# Variants of an antibody Fv designed against Escherichia coli YhfU

Target, the uncharacterized protein YhfU from E. coli O6:H1: MKKIGVAGLQREQIKKTIEATAPGCFEVFIHNDMEAAMKVKSGQLDYYIGACNTGAGAALSIAIAVIGYNKSCTIAKPGIKAKDEHIAKMIAEGKVAFGLSVEHVEHAIPMLINHLK

Starting Fv: VH: EVQLVQSGAEVKKPGASVKVSCKASGYTYIYDHSHWVRQAPGQGLEWIGGIIPGAGLAFYRRKFQGRVTMTADTSTSTVYMELSSLRSEDTAVYYCARTNVNISEALLYWGQGTLVTVSS VL: DVQVTQSPSSLSASVGDRVTITCRSSQSLLGRFGNNDLSWYLHKPGKAPQLLIYEVTNRLSGVPDRFSGSGSGTDFTLTISSLQPEDFATYYCQQKDALRRTFGQGTKVEIK

Co-folded model of the target and the binder:
Amino acid sequence: MKKIGVAGLQREQIKKTIEATAPGCFEVFIHNDMEAAMKVKSGQLDYYIGACNTGAGAALSIAIAVIGYNKSCTIAKPGIKAKDEHIAKMIAEGKVAFGLSVEHVEHAIPMLINHLK
Amino acid sequence: EVQLVQSGAEVKKPGASVKVSCKASGYTYIYDHSHWVRQAPGQGLEWIGGIIPGAGLAFYRRKFQGRVTMTADTSTSTVYMELSSLRSEDTAVYYCARTNVNISEALLYWGQGTLVTVSS
Amino acid sequence: DVQVTQSPSSLSASVGDRVTITCRSSQSLLGRFGNNDLSWYLHKPGKAPQLLIYEVTNRLSGVPDRFSGSGSGTDFTLTISSLQPEDFATYYCQQKDALRRTFGQGTKVEIK
Repeated sequence: MKKIGVAGLQREQIKKTIEATAPGCFEVFIHNDMEAAMKVKSGQLDYYIGACNTGAGAALSIAIAVIGYNKSCTIAKPGIKAKDEHIAKMIAEGKVAFGLSVEHVEHAIPMLINHLK
Repeated sequence: EVQLVQSGAEVKKPGASVKVSCKASGYTYIYDHSHWVRQAPGQGLEWIGGIIPGAGLAFYRRKFQGRVTMTADTSTSTVYMELSSLRSEDTAVYYCARTNVNISEALLYWGQGTLVTVSS
Repeated sequence: DVQVTQSPSSLSASVGDRVTITCRSSQSLLGRFGNNDLSWYLHKPGKAPQLLIYEVTNRLSGVPDRFSGSGSGTDFTLTISSLQPEDFATYYCQQKDALRRTFGQGTKVEIK
């Protein structure tokens, strides 16, 4: 069972959305940004998901510094919904850390989770 | 091309503080982070700490914890290092350095250095 | 803190010589994704340090191909295949562990 660390804003809602989208597929943990990033780096978590107001700011900055820019991406920005083709490409490139604007949680999280399961 | 320009040399007495600035010109990326490295006379390079401006997070080598503060002003692309309770062994050239995370986490861009002399 | 130790501390060599500098880490630098966060720097008196090689083997654009890096885990090597007069400098390895960094003590290369 793959393990997901959730940090940032609306993390409880993100956890519930993951569990509703893919029941029984993931073990979801709520962490602060540094703890989640360190656990992804060590392999204790498979993925990092962090929401903030901008989708590209402070929530992802720590993940980038700890895990790496080449393993991180933003999937939804303010006013710009996630695109399924973009998420598929990011996963194919080996991204494991995903940032998003909090306004897109209900749309973007199911889309991401369907690609990760 | 990114250029880092540091503030000028400083002479301080023991017990004082020094604050060195490092201004980036050219393109700066919000995920890049800045670091401070010093070299005392006859010594090697010593990492002091760094800052991730986008996260407002500073992190320091343990031996400097409690004496160093790093801050950033993103509106001016400037980072600062303040070292307090200065001693003679703090005499060194202080360098700022910056990443380009699109390439690597290595310290790619370097300032010209700032000599800080601590003497009575 | 992760420590890195260089060998030798200094050396003298002639133009055209092959020079090898080693760097040993107190713990493995091999990451989850197969990467090792180890870099090499050159430092000349009166100048800022200069990045040569990042992630063990990647030569920064503009660095001559006589510089090469190798290694994994705890043991790393910088090689200068044919030493040139401008290669007189002190060389440093640097490790990164999450956010924190450590330089080796340096290797001074003197041209005979």

Binder residues are marked HC (heavy chain) or LC (light chain), and unmarked residues belong to the target. Numbering is sequential along each chain.

The site was largely helical, with a hydrophobic face formed by Met34, Met38, Ile62, Ile64, Ala65, Val66 and Tyr69. Around it lay Lys41, Lys71 and the loops carrying Asp46 and Ala56. The HC covered the stretch from Ala56 to Tyr69, while the LC reached the methionines, the backbone near Asp46, and Lys71. All structures and binding effects described here were inferred by computation, and none was measured.

## Trial 1

HC E105N was predicted to be advantageous and became the incumbent. In CDR-H3, HC Glu105 had only grazed Ile64, Ala65, Gly68 and Tyr69. The asparagine hydrogen-bonded to the backbone of Ile64 and Ala65 and rested against Ala65, while LC Lys96 gained a bond to the Val66 backbone. An amide can donate hydrogen bonds to backbone carbonyls and a carboxylate cannot, which probably explains the gain.

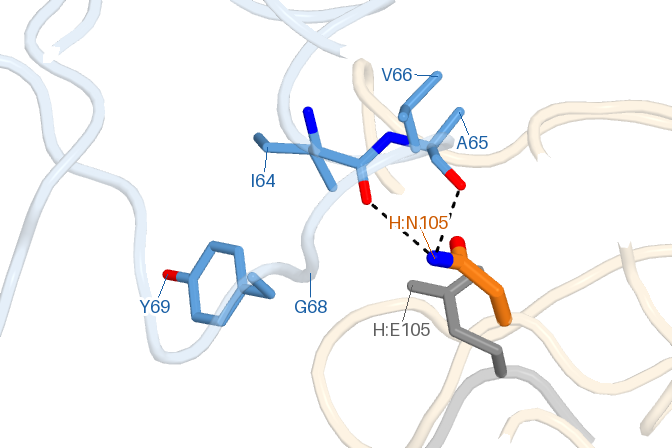
HC E105N beside Ile64, Ala65 and Tyr69, with the old side chain gray, the new one orange and target residues blue. The close-ups each come from a single predicted structure, whose polar contacts are dashed; some don't hold up in repeat predictions, and the text doesn't count them.

## Trial 2

With HC Y31M/LC F33E, the Fv was predicted to bind far worse. HC Tyr31, in CDR-H1, had bonded to the Ala56 backbone and lain against Ala56, Leu60, Ser61 and Ile64. LC Phe33, in CDR-L1, had covered Lys71 and Val96. The variant could not be placed reliably, so its contacts were unknown. Removing two aromatic rings at once may have cost too much packing.

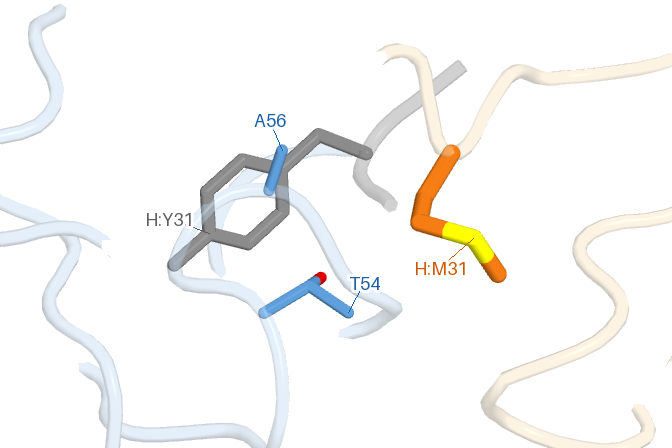
HC Y31M near Thr54 and Ala56, with the old binder superimposed on the new pose.

## Trial 3

HC Y31M/LC F33Y was predicted to be damaging, and the incumbent stayed. HC Met31 still touched Ala56, Leu60 and Ile64 but lacked the Ser61 contact and the backbone bond. LC Tyr33 kept Lys71 and lost Val96. HC Tyr29 also left Tyr69, and new salt bridges from LC Arg32 to Asp46 and LC Asp97 to Lys41 did not compensate. The penalty was smaller than in trial 2, suggesting that alongside HC Met31 a ring suited LC position 33 better than glutamate.

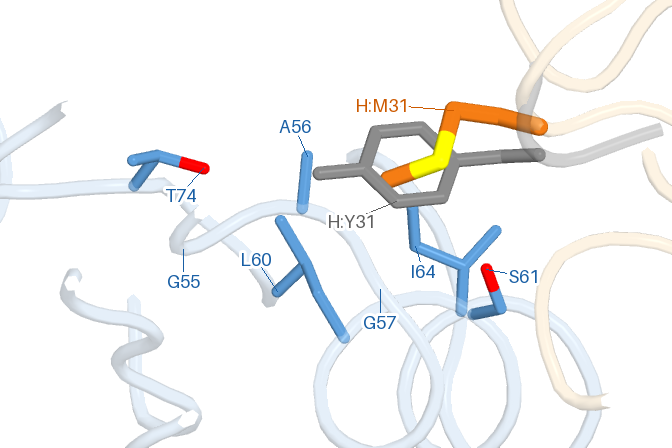
HC Y31M among Ala56, Leu60, Ser61 and Ile64.

## Trial 4

The HC Y29S/LC A98G variant was predicted to bind better, and both mutations were carried forward. HC Ser29 gave up the tyrosine's hydrogen bond and packing with Tyr69, which HC Tyr31 now touched. In CDR-L3, LC Ala98 had leaned on Met38, whereas glycine only skimmed that surface. These local losses did not explain the improvement. Smaller residues may have let the loops settle, but neither mutation was tested alone.

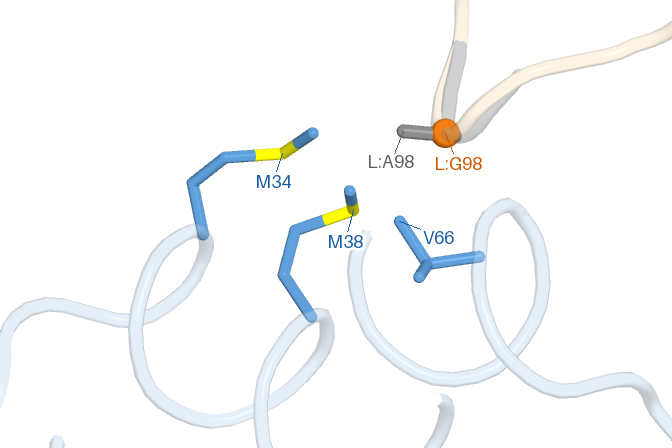
LC A98G near Met34, Met38 and Val66.

## Trial 5

HC Y31W/LC L99E was predicted to be severely damaging and was dropped. No dependable pose emerged. In the incumbent, HC Tyr31 fitted between Ala56 and Tyr69, and LC Leu99 sat on Met34, Ala65 and Val66. Tryptophan may have been too bulky, or glutamate too costly to bury on that hydrophobic patch. The two effects could not be separated.

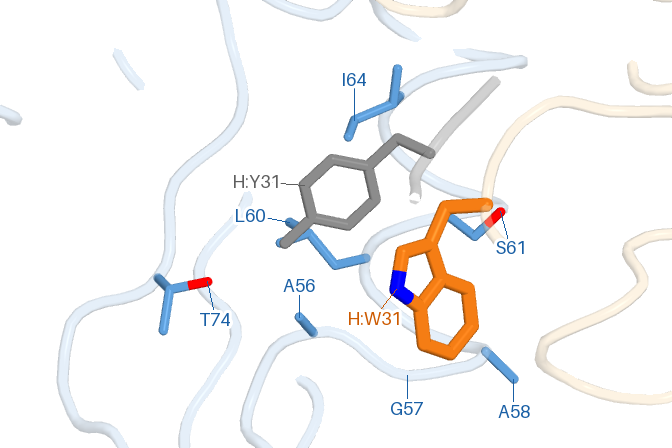
HC Y31W with Ala56, Leu60, Ser61 and Ile64.

## Trial 6

HC G54A/LC R100L was predicted to be tolerated, with no gain to displace the incumbent. Like the glycine, HC Ala54 in CDR-H2 merely brushed Gly57, Ala58 and Ser61. Neither residue at LC position 100 held a lasting contact. HC Ile52 picked up Ile62 while HC Tyr31 lost Tyr69, perhaps an even trade.

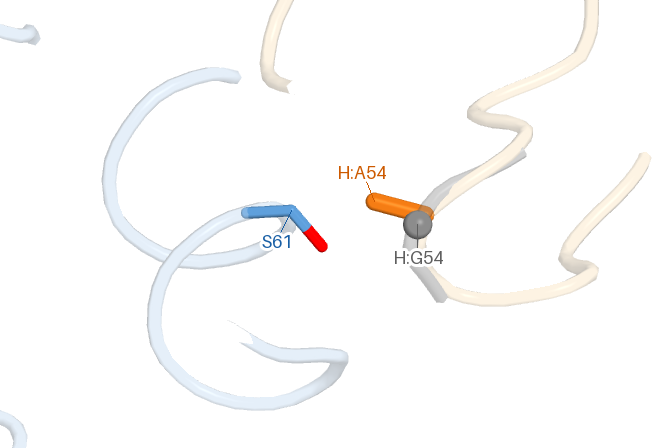
HC G54A beside Ser61.

## Trial 7

Slightly worse binding was predicted for HC I52N/HC G54S, which was not kept. HC Ile52 had lain loosely by Ser61 and Ala65. The asparagine hydrogen-bonded to Ser61, as did HC His33, while HC Ser54 made no stable contact. However, packing was lost between HC Tyr31 and Tyr69, HC His33 and Ala65, and HC Ala55 and Ile62. The new polar bonds apparently did not repay those losses.

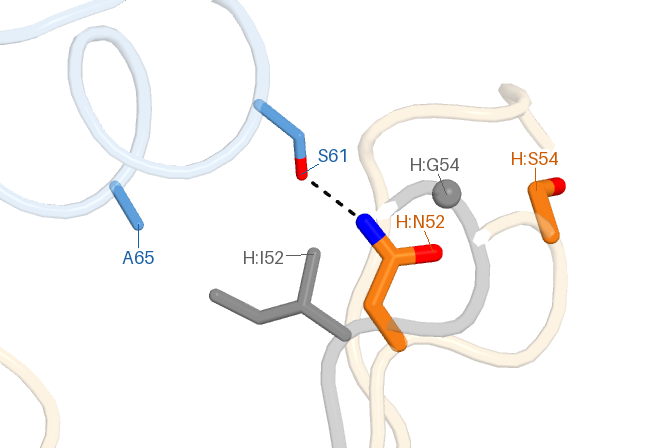
HC I52N/HC G54S near Ser61 and Ala65.

## Trial 8

HC N102R left predicted binding about the same, so the incumbent stood. HC Asn102 in CDR-H3 had rested on Tyr69, and arginine added a hydrogen bond to that contact. HC Tyr31 and HC Val101 both lost Tyr69, however, and LC Arg32 lost Gly43. The longer side chain seemed to redistribute contacts without net benefit.

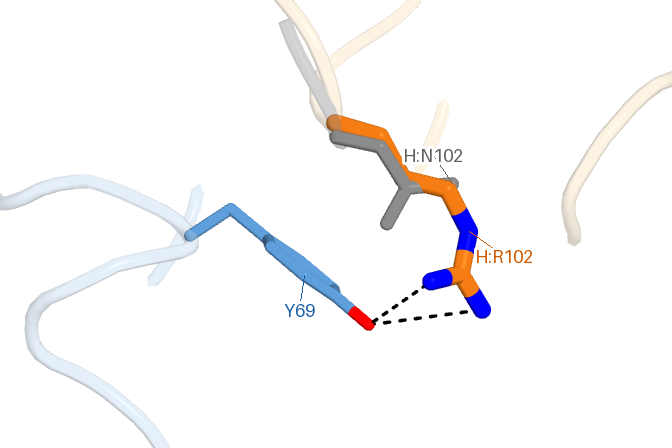
HC N102R beside Tyr69.

## Trial 9

HC T28I/LC R100L was predicted to be neutral and was set aside. Neither position engaged the target steadily before or after, which probably explains the indifference. Among small shifts elsewhere, HC Tyr31 exchanged its packing against Ala56 for Gly57, and HC His33 left Ala65.

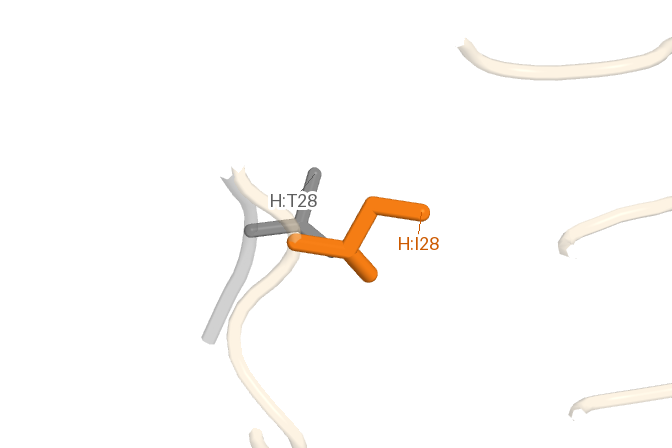
HC T28I, with no target residue near enough to be drawn.

## Trial 10

LC L99I was predicted to be tolerated but did not replace the incumbent. Leucine had spanned Met34, Ala65 and Val66, whereas isoleucine reached only Met34. Meanwhile HC Ile52 gained Ser61 and Ile62, and HC Phe59 gained Met34. That extra packing may have offset the narrower coverage of the beta-branched side chain.

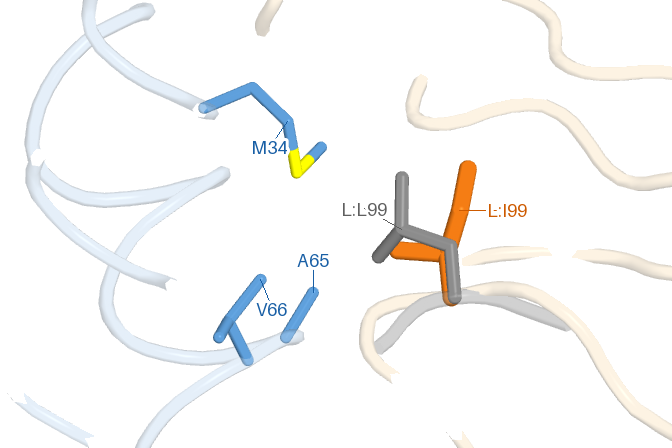
LC L99I with Met34, Ala65 and Val66.

## Trial 11

For HC Y31F, predicted binding was essentially unchanged, and tyrosine was retained. Phenylalanine lost the bond to the Ala56 backbone but preserved the packing with Ala56, Leu60, Ser61, Ile64 and Tyr69. This single mutation suggested that the hydroxyl was dispensable as long as the ring stayed.

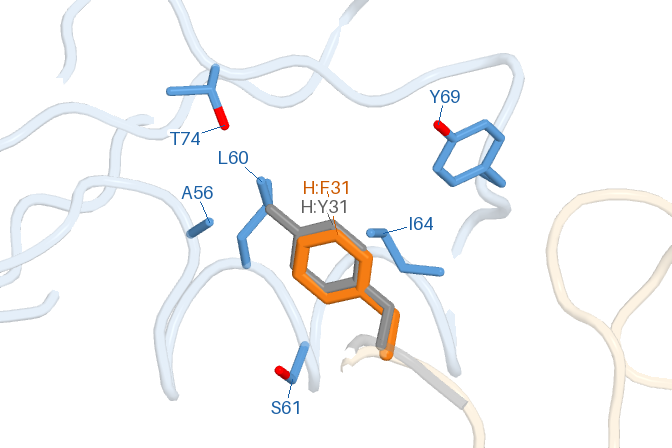
HC Y31F among Ala56, Leu60, Ser61, Ile64 and Tyr69.

## Trial 12

HC N102R/LC G31D was predicted to bind slightly better and became the incumbent. LC Gly31 had scarcely reached Lys41, whereas aspartate lay against it and formed a salt bridge. Its neighbours also gained contacts, LC Arg32 with Lys41 and LC Phe33 with Ile67. HC Arg102 touched Tyr69 as asparagine had. Since HC N102R alone had been neutral, the aspartate was the likelier source of the gain, though it may have depended on the arginine.

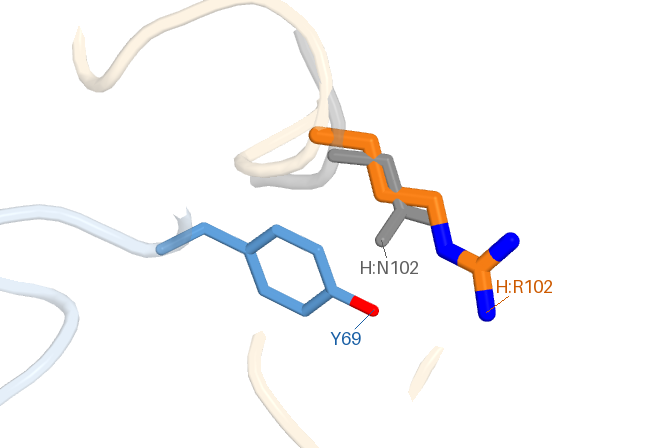
HC N102R next to Tyr69.

## Trial 13

HC I30L/LC F33D was predicted to be tolerated, leaving the incumbent in place. HC position 30 stayed at the fringe near Ala56. LC Asp33 replaced the ring's packing against Ile67, Lys71 and Val96 with a salt bridge to Lys71, and LC Arg32 lost its bond to the Val40 backbone. Charge pairing apparently made up for the lost packing, so acidity at this position was unlikely to be the whole explanation for trial 2.

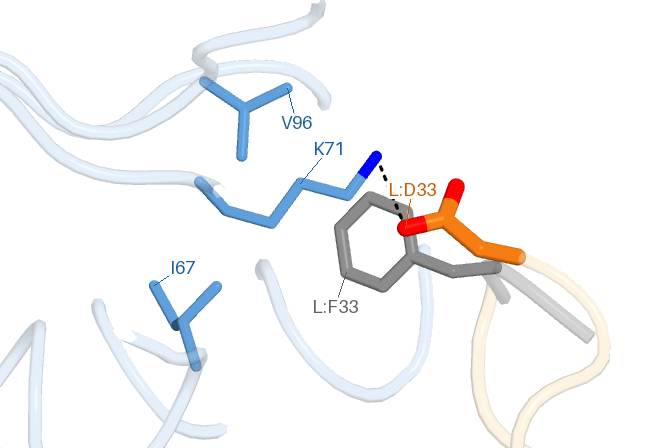
LC F33D with Ile67, Lys71 and Val96.

## Trial 14

HC G54A, now alone, made no appreciable difference to predicted binding and was not adopted. Contact with Gly57, Ala58 and Ser61 remained marginal. As in trial 6, HC Ile52 gained Ile62 and HC Tyr31 lost Tyr69. There seemed to be room for a methyl group but no reward for it.

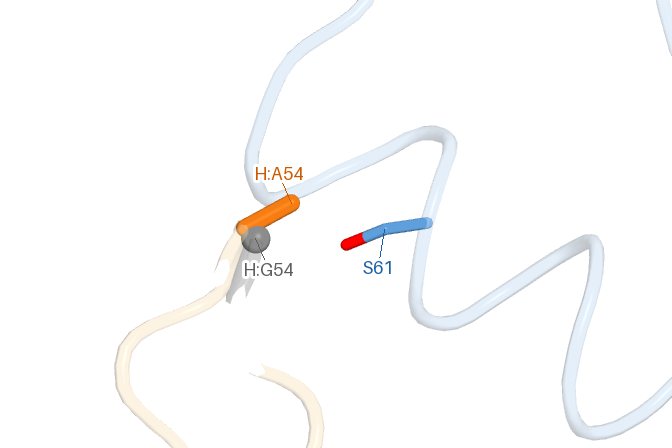
HC G54A near Ser61.

## Trial 15

LC V56A was predicted to be neutral, and the incumbent was kept. This CDR-L2 position had no persistent target contact with either side chain, so trimming it presumably left the interface undisturbed.

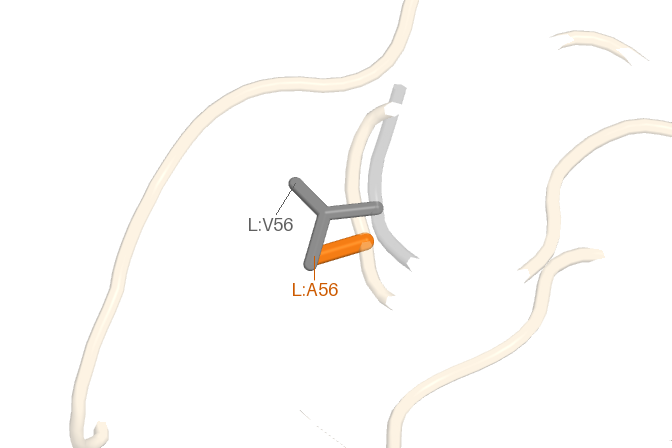
LC V56A, with no target residue within drawing range.

## The best design and what the target favors

The best design was that of trial 12, carrying HC Y29S/HC N102R/HC E105N/LC G31D/LC A98G. It was predicted to bind far better than the start, and its interface was modelled with confidence.

Final Fv: VH: EVQLVQSGAEVKKPGASVKVSCKASGYTSIYDHSHWVRQAPGQGLEWIGGIIPGAGLAFYRRKFQGRVTMTADTSTSTVYMELSSLRSEDTAVYYCARTNVRISNALLYWGQGTLVTVSS VL: DVQVTQSPSSLSASVGDRVTITCRSSQSLLDRFGNNDLSWYLHKPGKAPQLLIYEVTNRLSGVPDRFSGSGSGTDFTLTISSLQPEDFATYYCQQKDGLRRTFGQGTKVEIK

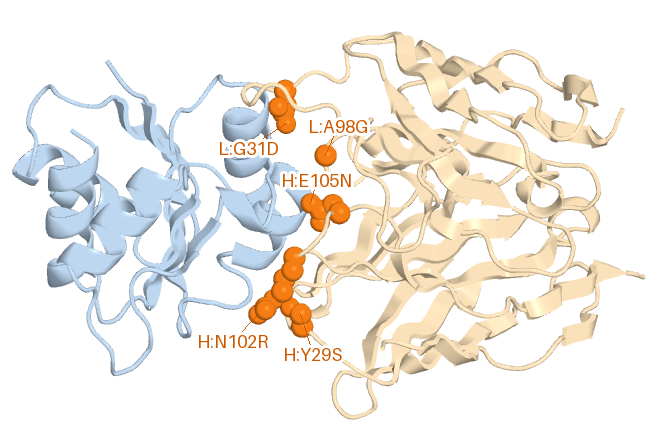
The final complex, with the target pale blue, the binder pale orange and side chains that differ from the start as orange spheres.

The predictions favor a hydrophobic core supported by hydrogen bonds to the target backbone. HC position 31 suits tyrosine or phenylalanine against Leu60 and Ile64, and LC position 99 suits leucine or isoleucine against Met34. At HC position 105 they prefer a neutral amide to an acid beside the Ile64 and Ala65 backbone. LC Arg32 and LC Lys96 supply further backbone bonds, though neither was varied.

At the rim, aspartate at LC position 31 appears modestly helpful opposite Lys41, and LC position 33 accepts phenylalanine or aspartate opposite Lys71. Small residues at HC position 29 and LC position 98 are favored as a pair.

The cautions all come from paired mutations. The predictions disfavor methionine or tryptophan at HC position 31 with the partners tried, especially glutamate at LC position 33 or 99. More mildly, they disfavor trading packing for polar contacts around Ser61.